# Designing a minibinder against MobC

The target is the plasmid mobilization relaxosome protein MobC from Chitinophagaceae.

Target sequence: MCSKIMKQIEKSKYTRRVTIRFKPEEFQQIETACNESVYRKLSEYARRVLLGKPVTINYRNQSTDQLLMVLNLIKTELSAIGNNFNQSVHKLHTLDTVPEVKTWAVMNEATKKILMQKVEEIRIKLIQIYEACDRK

Starting binder sequence: MLEDLEEAIKRFERQMRYNYRVYEERKKRAEEDPDDPDAQLIVENLEDEAEFWTLAYEYLKQVKPLVKKILEAQ

Backbone model:
Amino acid sequence: MCSKIMKQIEKSKYTRRVTIRFKPEEFQQIETACNESVYRKLSEYARRVLLGKPVTINYRNQSTDQLLMVLNLIKTELSAIGNNFNQSVHKLHTLDTVPEVKTWAVMNEATKKILMQKVEEIRIKLIQIYEACDRK
Amino acid sequence: MLEDLEEAIKRFERQMRYNYRVYEERKKRAEEDPDDPDAQLIVENLEDEAEFWTLAYEYLKQVKPLVKKILEAQ
Repeated sequence: MCSKIMKQIEKSKYTRRVTIRFKPEEFQQIETACNESVYRKLSEYARRVLLGKPVTINYRNQSTDQLLMVLNLIKTELSAIGNNFNQSVHKLHTLDTVPEVKTWAVMNEATKKILMQKVEEIRIKLIQIYEACDRK
Repeated sequence: MLEDLEEAIKRFERQMRYNYRVYEERKKRAEEDPDDPDAQLIVENLEDEAEFWTLAYEYLKQVKPLVKKILEAQ
């Protein structure tokens, strides 16, 4: 059956209005709860609560905040490490002796381990965020 | 937000490409003088560096599809 027909059947006009006044702190609580839900309009949220219908909470808002933190780690930490390596590698093409190459290799080994650890930490955090989002 | 991730991936790609370019240049020099053991050692170290950045780049690229799945699930 066409979804167009189902939408026509489900649509009914709202014909009654209620005016309710809230204290500022009460309204803030309601706005916060609505913003944490999947509903776009305060009136839609309020109707579901008043009718005793289930309210769907948007767990994606929490996952989005964690995702932004991880993306900031990517930008800040990995870019800084890459810049340090870029400076070292640009100098590498000028190294012409074995002692110079060996010294350079030793100095960079610890930094390479740290870089790979940070990339792995980021990947693990993203997997955890995805799994939490998927379960809910 | 994806722009920050894509910029980081591009930075790793540029580092990988640079390392391979330097490796190829030194490899050609070493082939022209095959009796120089220092040239061979330098090429080996440059190969290790290029392989490291390849692994880092490929690992970071695995992050992008995870981010997309999270955004699409929202």

Every structure and outcome described here comes from computational prediction of the binding interface, not from measurement.

## The helix tips and the groove around Leu126

Problem: Binder Ala73, at the end of the second helix, has no contacts we can trust, since the starting design cannot be placed reliably. If it acquires Ala73→Met, which way does predicted binding move?

Solution: Upward, most likely, making this the incumbent, the best design so far. Met73 rests against target Tyr130, Cys133 and Asp134. Its long, flexible side chain probably anchors the helix end on a patch alanine cannot reach.

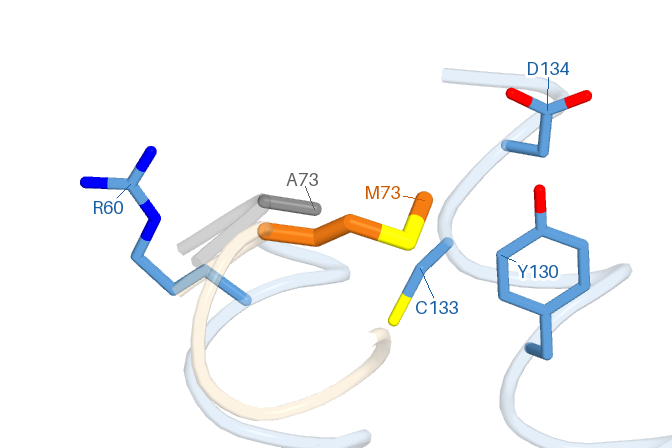
Ala73→Met near target Tyr130, Cys133 and Asp134, with the old side chain gray, the new one orange and target residues blue. In every panel, a dashed line is a polar contact in that particular model; the text goes by what most predictions agree on, which may be fewer bonds.

Problem: Binder Asn19, on the first helix, grazes target Val89 and Leu92, while Val63, on the second, meets target Ile122 and Leu126. Does Asn19→His/Val63→Phe improve recognition?

Solution: Yes, predicted recognition improves, and both substitutions stay. His19 lies against target Val89 and Trp104, and Phe63 adds target Val119 and Arg123 to valine's contacts. The rings plausibly cover more nonpolar surface, though neither can be credited alone.

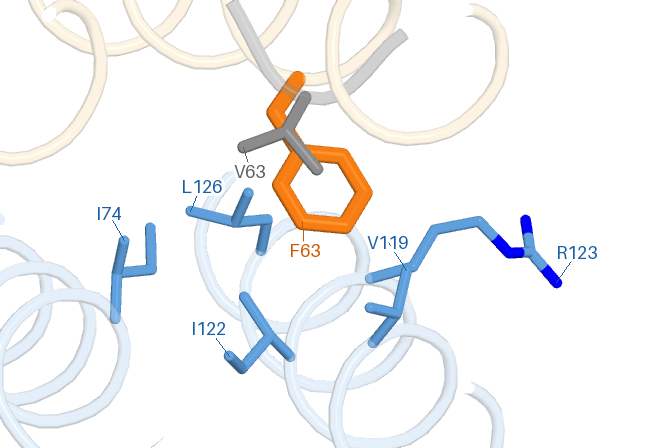
Val63→Phe beside target Val119, Ile122, Arg123 and Leu126.

Problem: Binder Pro37, in the second helix, makes no lasting contact with MobC. Is the Pro37→Glu candidate an improvement over the incumbent?

Solution: No, it is predicted to be on par, so the incumbent stands. Glutamate finds no steady partner either, which probably explains the tie.

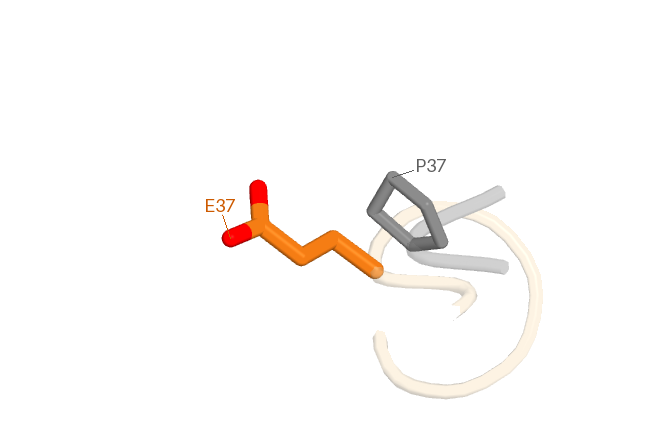
Pro37→Glu, with no target residue near enough to draw.

Problem: Binder Glu49, midway along the second helix, touches target Trp104 and forms a salt bridge with target Lys112. Binder Leu66 contacts target Leu126, Ile127 and Tyr130. Where would Glu49→Ala/Leu66→Ile send binding?

Solution: Downward, the prediction says, and the pair is dropped. Ala49 touches only target Phe85, and Ile66 keeps only target Leu126. The lost salt bridge or the thinner packing could be responsible; this candidate cannot separate them.

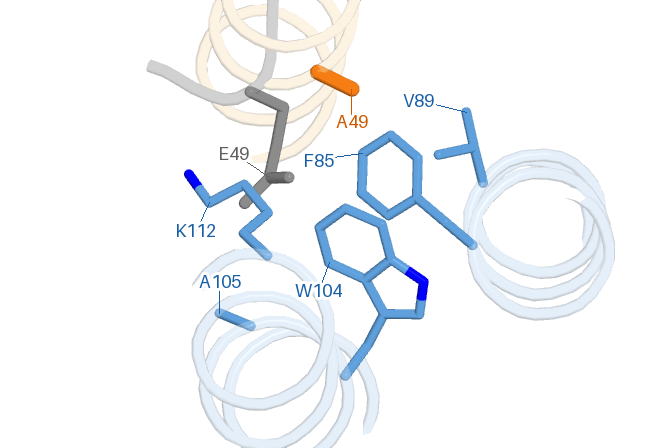
Glu49→Ala among target Phe85, Val89, Trp104 and Lys112.

Problem: Binder Gln15, on the first helix, hydrogen-bonds to target Asn86. Binder Pro37, Glu49 and Phe63 sit as described above. Does Gln15→Trp/Pro37→Glu/Glu49→Ala/Phe63→Tyr confer better recognition?

Solution: Yes, modelled recognition improves, and all four enter the incumbent. Trp15 spreads over target Gly82, Asn83 and Asn86, where glycine's missing side chain leaves room for a broad ring. Tyr63 reaches target Ile74 and hydrogen-bonds to the backbone of target Val119. Ala49 touches target Val89, while Glu37 remains unpartnered. The aromatics are plausible contributors, though neither is isolated here. Evidently an improved design can do without Glu49's salt bridge.

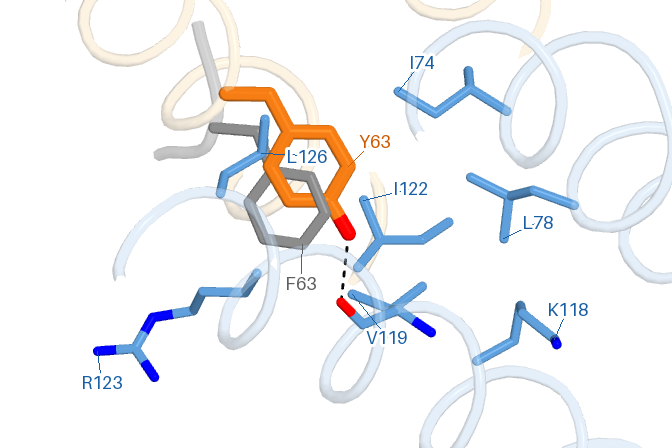
Phe63→Tyr among target Ile74, Val119, Ile122, Arg123 and Leu126.

Problem: Binder Asn45, on the second helix, leans on target Trp104, and binder Tyr63 bonds to target Val119. Is Asn45→Phe/Tyr63→Phe an improvement?

Solution: No, it is a predicted step backward, and the incumbent holds. Phe45 covers target Val101, Trp104 and Ala105, but Phe63 gives up the hydrogen bond and target Ile74. Binder Asp38 also loses target Thr97 and Val98. The missing hydroxyl, the bulk at 45, or both may be at fault.

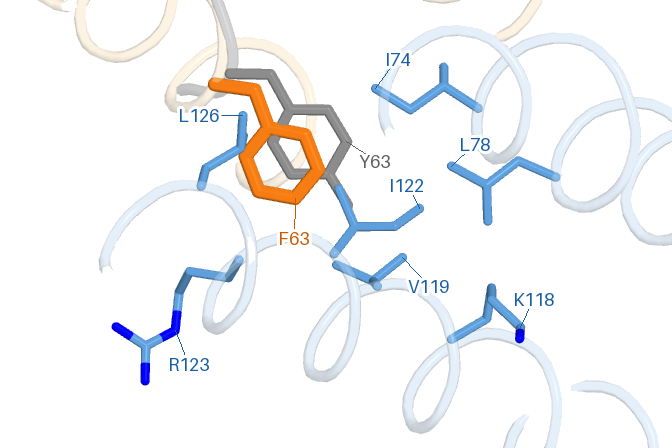
Tyr63→Phe beside target Ile74, Val119, Ile122 and Leu126.

## The face from Leu78 to Trp104

Problem: Binder Trp15 covers target Gly82, Asn83 and Asn86. In a hypothetical where the incumbent acquires Trp15→Tyr, which way does binding go?

Solution: Sharply downward in the prediction, so tryptophan stays. Tyr15 still touches target Gly82 and Asn86 and even hydrogen-bonds to target Asn83, but binder Asp38 and Tyr59 lose contacts elsewhere. This shallow patch seems to reward the wider ring more than an extra bond.

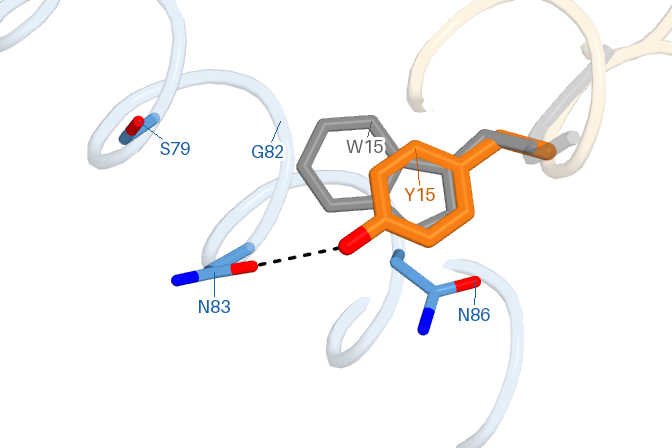
Trp15→Tyr over target Gly82, Asn83 and Asn86.

Problem: Along the binder's second helix, Trp53 contacts target Gly82, Phe85 and Asn86, and Tyr63 fills the groove by target Ile122. Binder Leu66 now only brushes target Leu126 and Ile127, while Ile70 meets target Leu67, Ile129 and Tyr130. Does Trp53→Met/Tyr63→Phe/Leu66→Met/Ile70→Val improve recognition?

Solution: No, predicted recognition worsens greatly, and none is kept. The binder can no longer be placed with confidence. Three of the substitutions shrink side chains, so lost packing is a reasonable guess, with no single culprit identifiable.

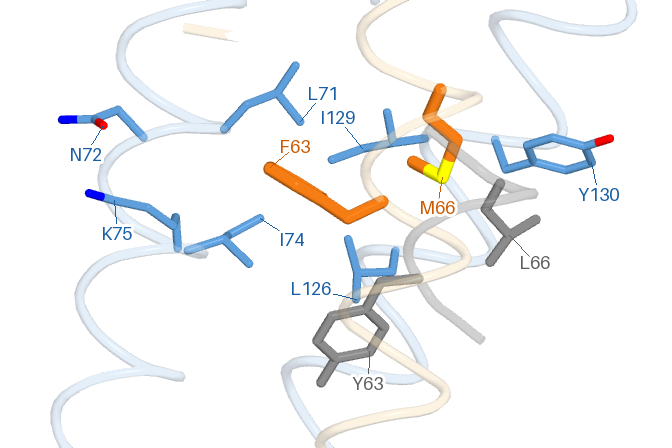
Tyr63→Phe/Leu66→Met near target Leu71, Ile74, Leu126 and Tyr130.

Problem: Binder Asn45 rests against target Trp104. Is the similarly shaped Asn45→Asp an improvement?

Solution: No, it is a large computed step backward, and asparagine remains. Asp45 forms a salt bridge with target Lys102 but leaves Trp104, and binder Asp4, His19 and Asp38 lose contacts. A charge may be costly beside this nonpolar surface, or may tug the helix out of position.

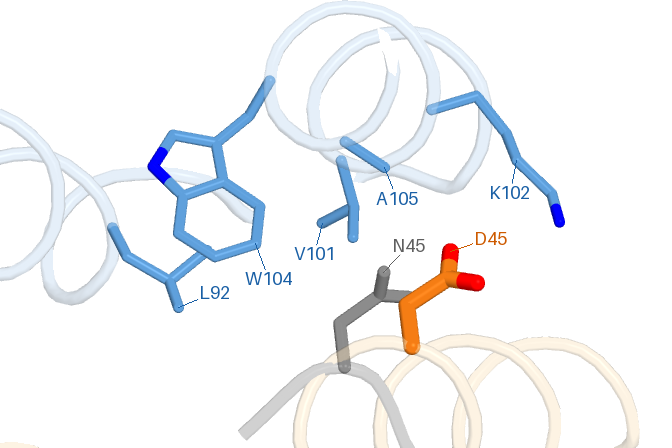
Asn45→Asp near target Val101, Lys102 and Trp104.

Problem: Binder Phe12, on the first helix, nestles against target Leu78 and Leu115. Where would Phe12→Gln take binding?

Solution: Steeply downward, most likely, and the candidate is discarded. No reliable pose is found. A polar amide is probably a poor replacement for a ring between two leucines.

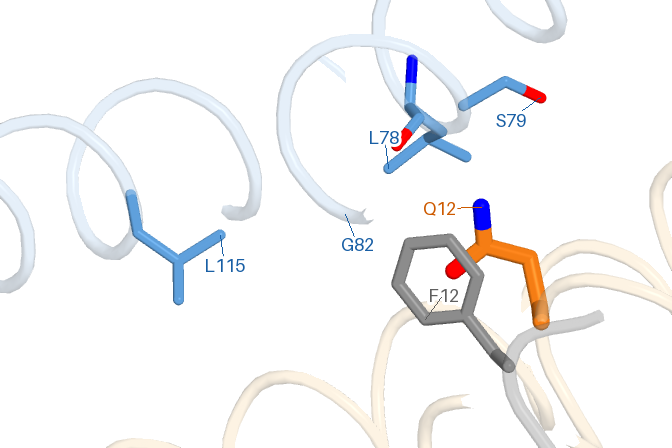
Phe12→Gln near target Leu78, Gly82 and Leu115.

Problem: Binder Ala49 touches target Val89. Does Ala49→Leu confer improved recognition?

Solution: No, it is predicted to be far worse, so alanine stays. Leu49 reaches target Phe85, Val89 and Trp104, yet binder Asp38 and Leu41 lose contacts with target Thr97, Val98 and Val101. The branched side chain may prop the helices apart, gaining locally at its neighbors' expense.

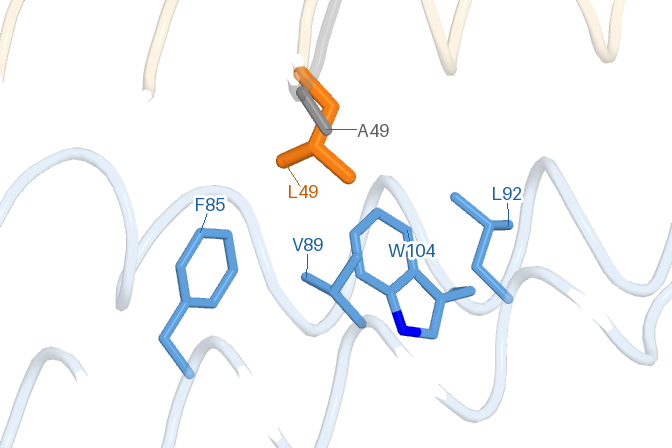
Ala49→Leu among target Phe85, Val89 and Trp104.

## The flanks by Ile74 and Lys112

Problem: Binder Leu46 contacts target Leu92, and binder Asp48 pairs with target Lys112 while sitting near the like-charged target Glu109. Binder Phe52 touches target Phe85, Lys112, Leu115 and Met116, and binder Met73 lies by target Tyr130. Is Leu46→Arg/Asp48→Glu/Phe52→Tyr/Met73→Ile an improvement?

Solution: No, it is a major predicted setback, and all four are dropped. The pose becomes too uncertain to read contacts from. Arginine beside a leucine is chemically suspect, but any of the four could contribute.

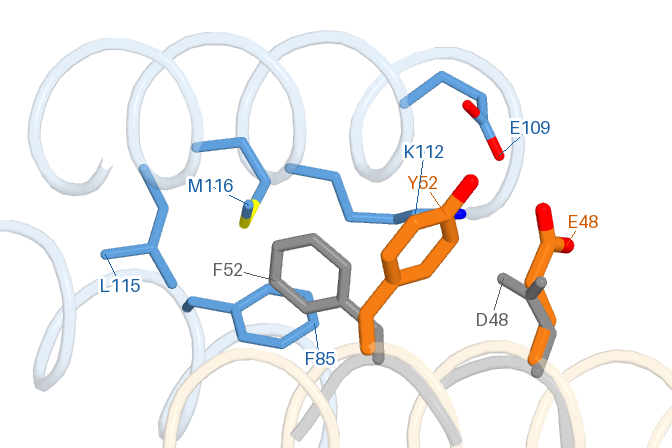
Asp48→Glu/Phe52→Tyr laid onto the earlier design's pose, near target Phe85, Glu109, Lys112 and Met116.

Problem: Binder Ala8, in the first helix, only skims target Ile74. Which direction would binding move with Ala8→Gly?

Solution: Far downward, by prediction, so the incumbent is unchanged. Gly8 has no stable contact, and distant binder Asp38 loses target Thr97 and Val98. So faint a contact hardly explains the drop; glycine's tendency to loosen helices may.

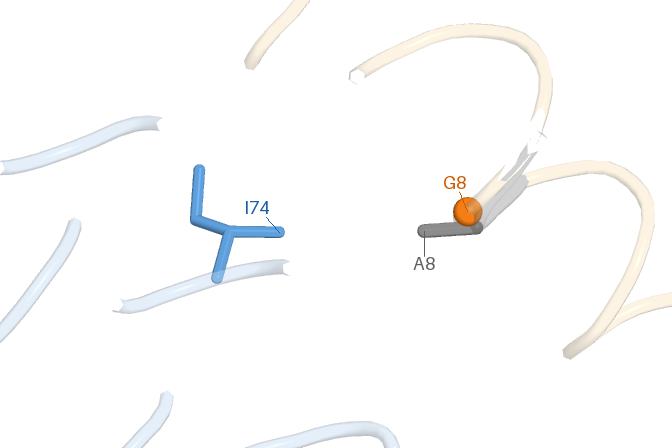
Ala8→Gly beside target Ile74.

Problem: Binder Leu60, on the second helix, sits against target Leu78. Does Leu60→Phe improve recognition?

Solution: No, modelled recognition worsens dramatically, and leucine is retained. The complex has no dependable arrangement. The rigid ring is presumably too large for the space leucine fills.

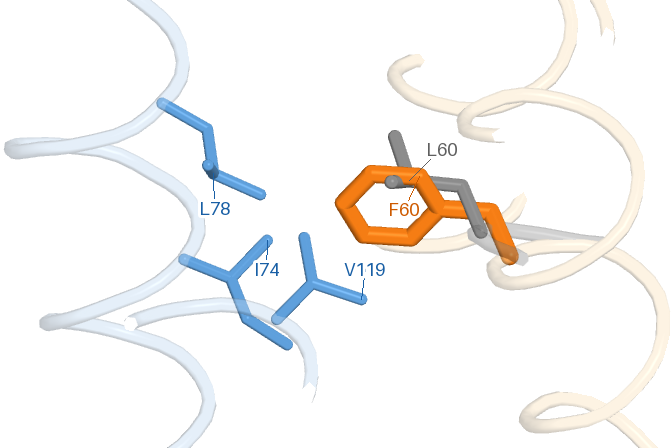
Leu60→Phe near target Ile74, Leu78 and Val119.

Problem: Binder Phe52, midway along the second helix, touches target Phe85, Lys112, Leu115 and Met116. Is Phe52→His an improvement?

Solution: No, it is predicted to fall well behind and is set aside. His52 keeps target Lys112 and Met116 but loses Phe85 and Leu115, and binder His19 loses its hydrogen bond to target Asn86. A polar ring may fit this largely greasy site badly.

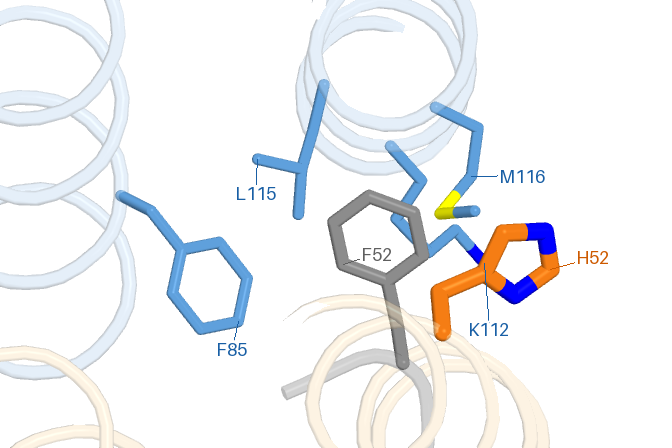
Phe52→His among target Phe85, Lys112, Leu115 and Met116.

Problem: Binder Phe52 still holds those four contacts. If the incumbent acquires Phe52→Thr, which way does binding move?

Solution: Upward, most likely, and threonine is adopted. Thr52 gives up target Leu115 but, unlike histidine, keeps Phe85 along with Lys112 and Met116. Binder Tyr59 gains a hydrogen bond to target Glu120, and binder Glu37 reaches target Val98, although binder Asp38 loses its bond there. A compact side chain may let the helix settle while preserving the Phe85 contact.

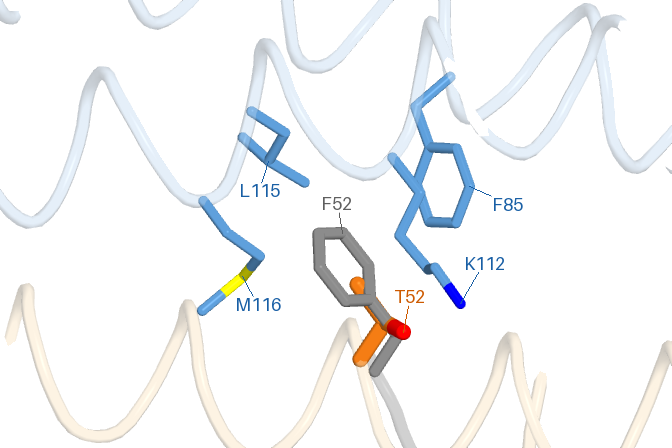
Phe52→Thr among target Phe85, Lys112, Leu115 and Met116.

## The whole interface

The best design overall carries Gln15→Trp/Asn19→His/Pro37→Glu/Glu49→Ala/Phe52→Thr/Val63→Tyr/Ala73→Met. It has a confidently modelled interface and is predicted to bind far better than the start.

Final binder sequence: MLEDLEEAIKRFERWMRYHYRVYEERKKRAEEDPDDEDAQLIVENLEDAAETWTLAYEYLKQYKPLVKKILEMQ

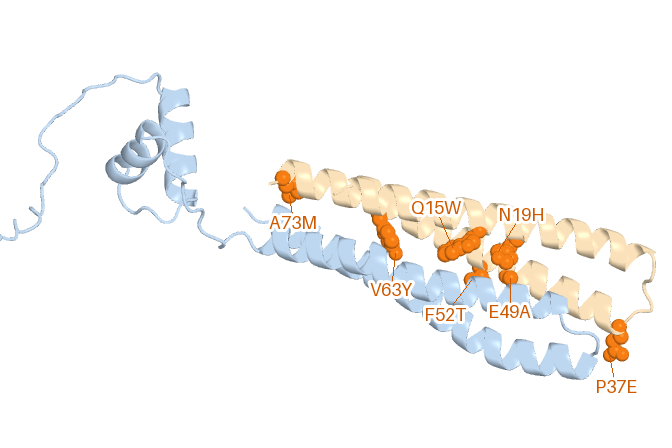
The final complex, with the target pale blue, the binder pale orange and side chains that differ from the start as orange spheres.

The predictions favor two helices laid along MobC's mostly nonpolar helical surface, with side chains sized to each site. Single substitutions support binder Met73 against target Tyr130 and Cys133, Trp15 over target Gly82, and Phe12 and Leu60 against target Leu78. Binder Tyr63 appears well suited to the groove at target Val119, Ile122 and Leu126, though it is only ever changed alongside other residues.

In the middle of the binder's second helix, the predictions favor modest, uncharged side chains at three positions: Asn45 by target Trp104, Ala49 by target Val89 and Thr52 by target Phe85.

They disfavor glycine at binder position 8, glutamine at 12, tyrosine at 15, aspartate at 45, histidine at 52 and extra bulk at 49 or 60. A new hydrogen bond or salt bridge is no guarantee here: in these models, local gains often come with lost contacts elsewhere along the helices.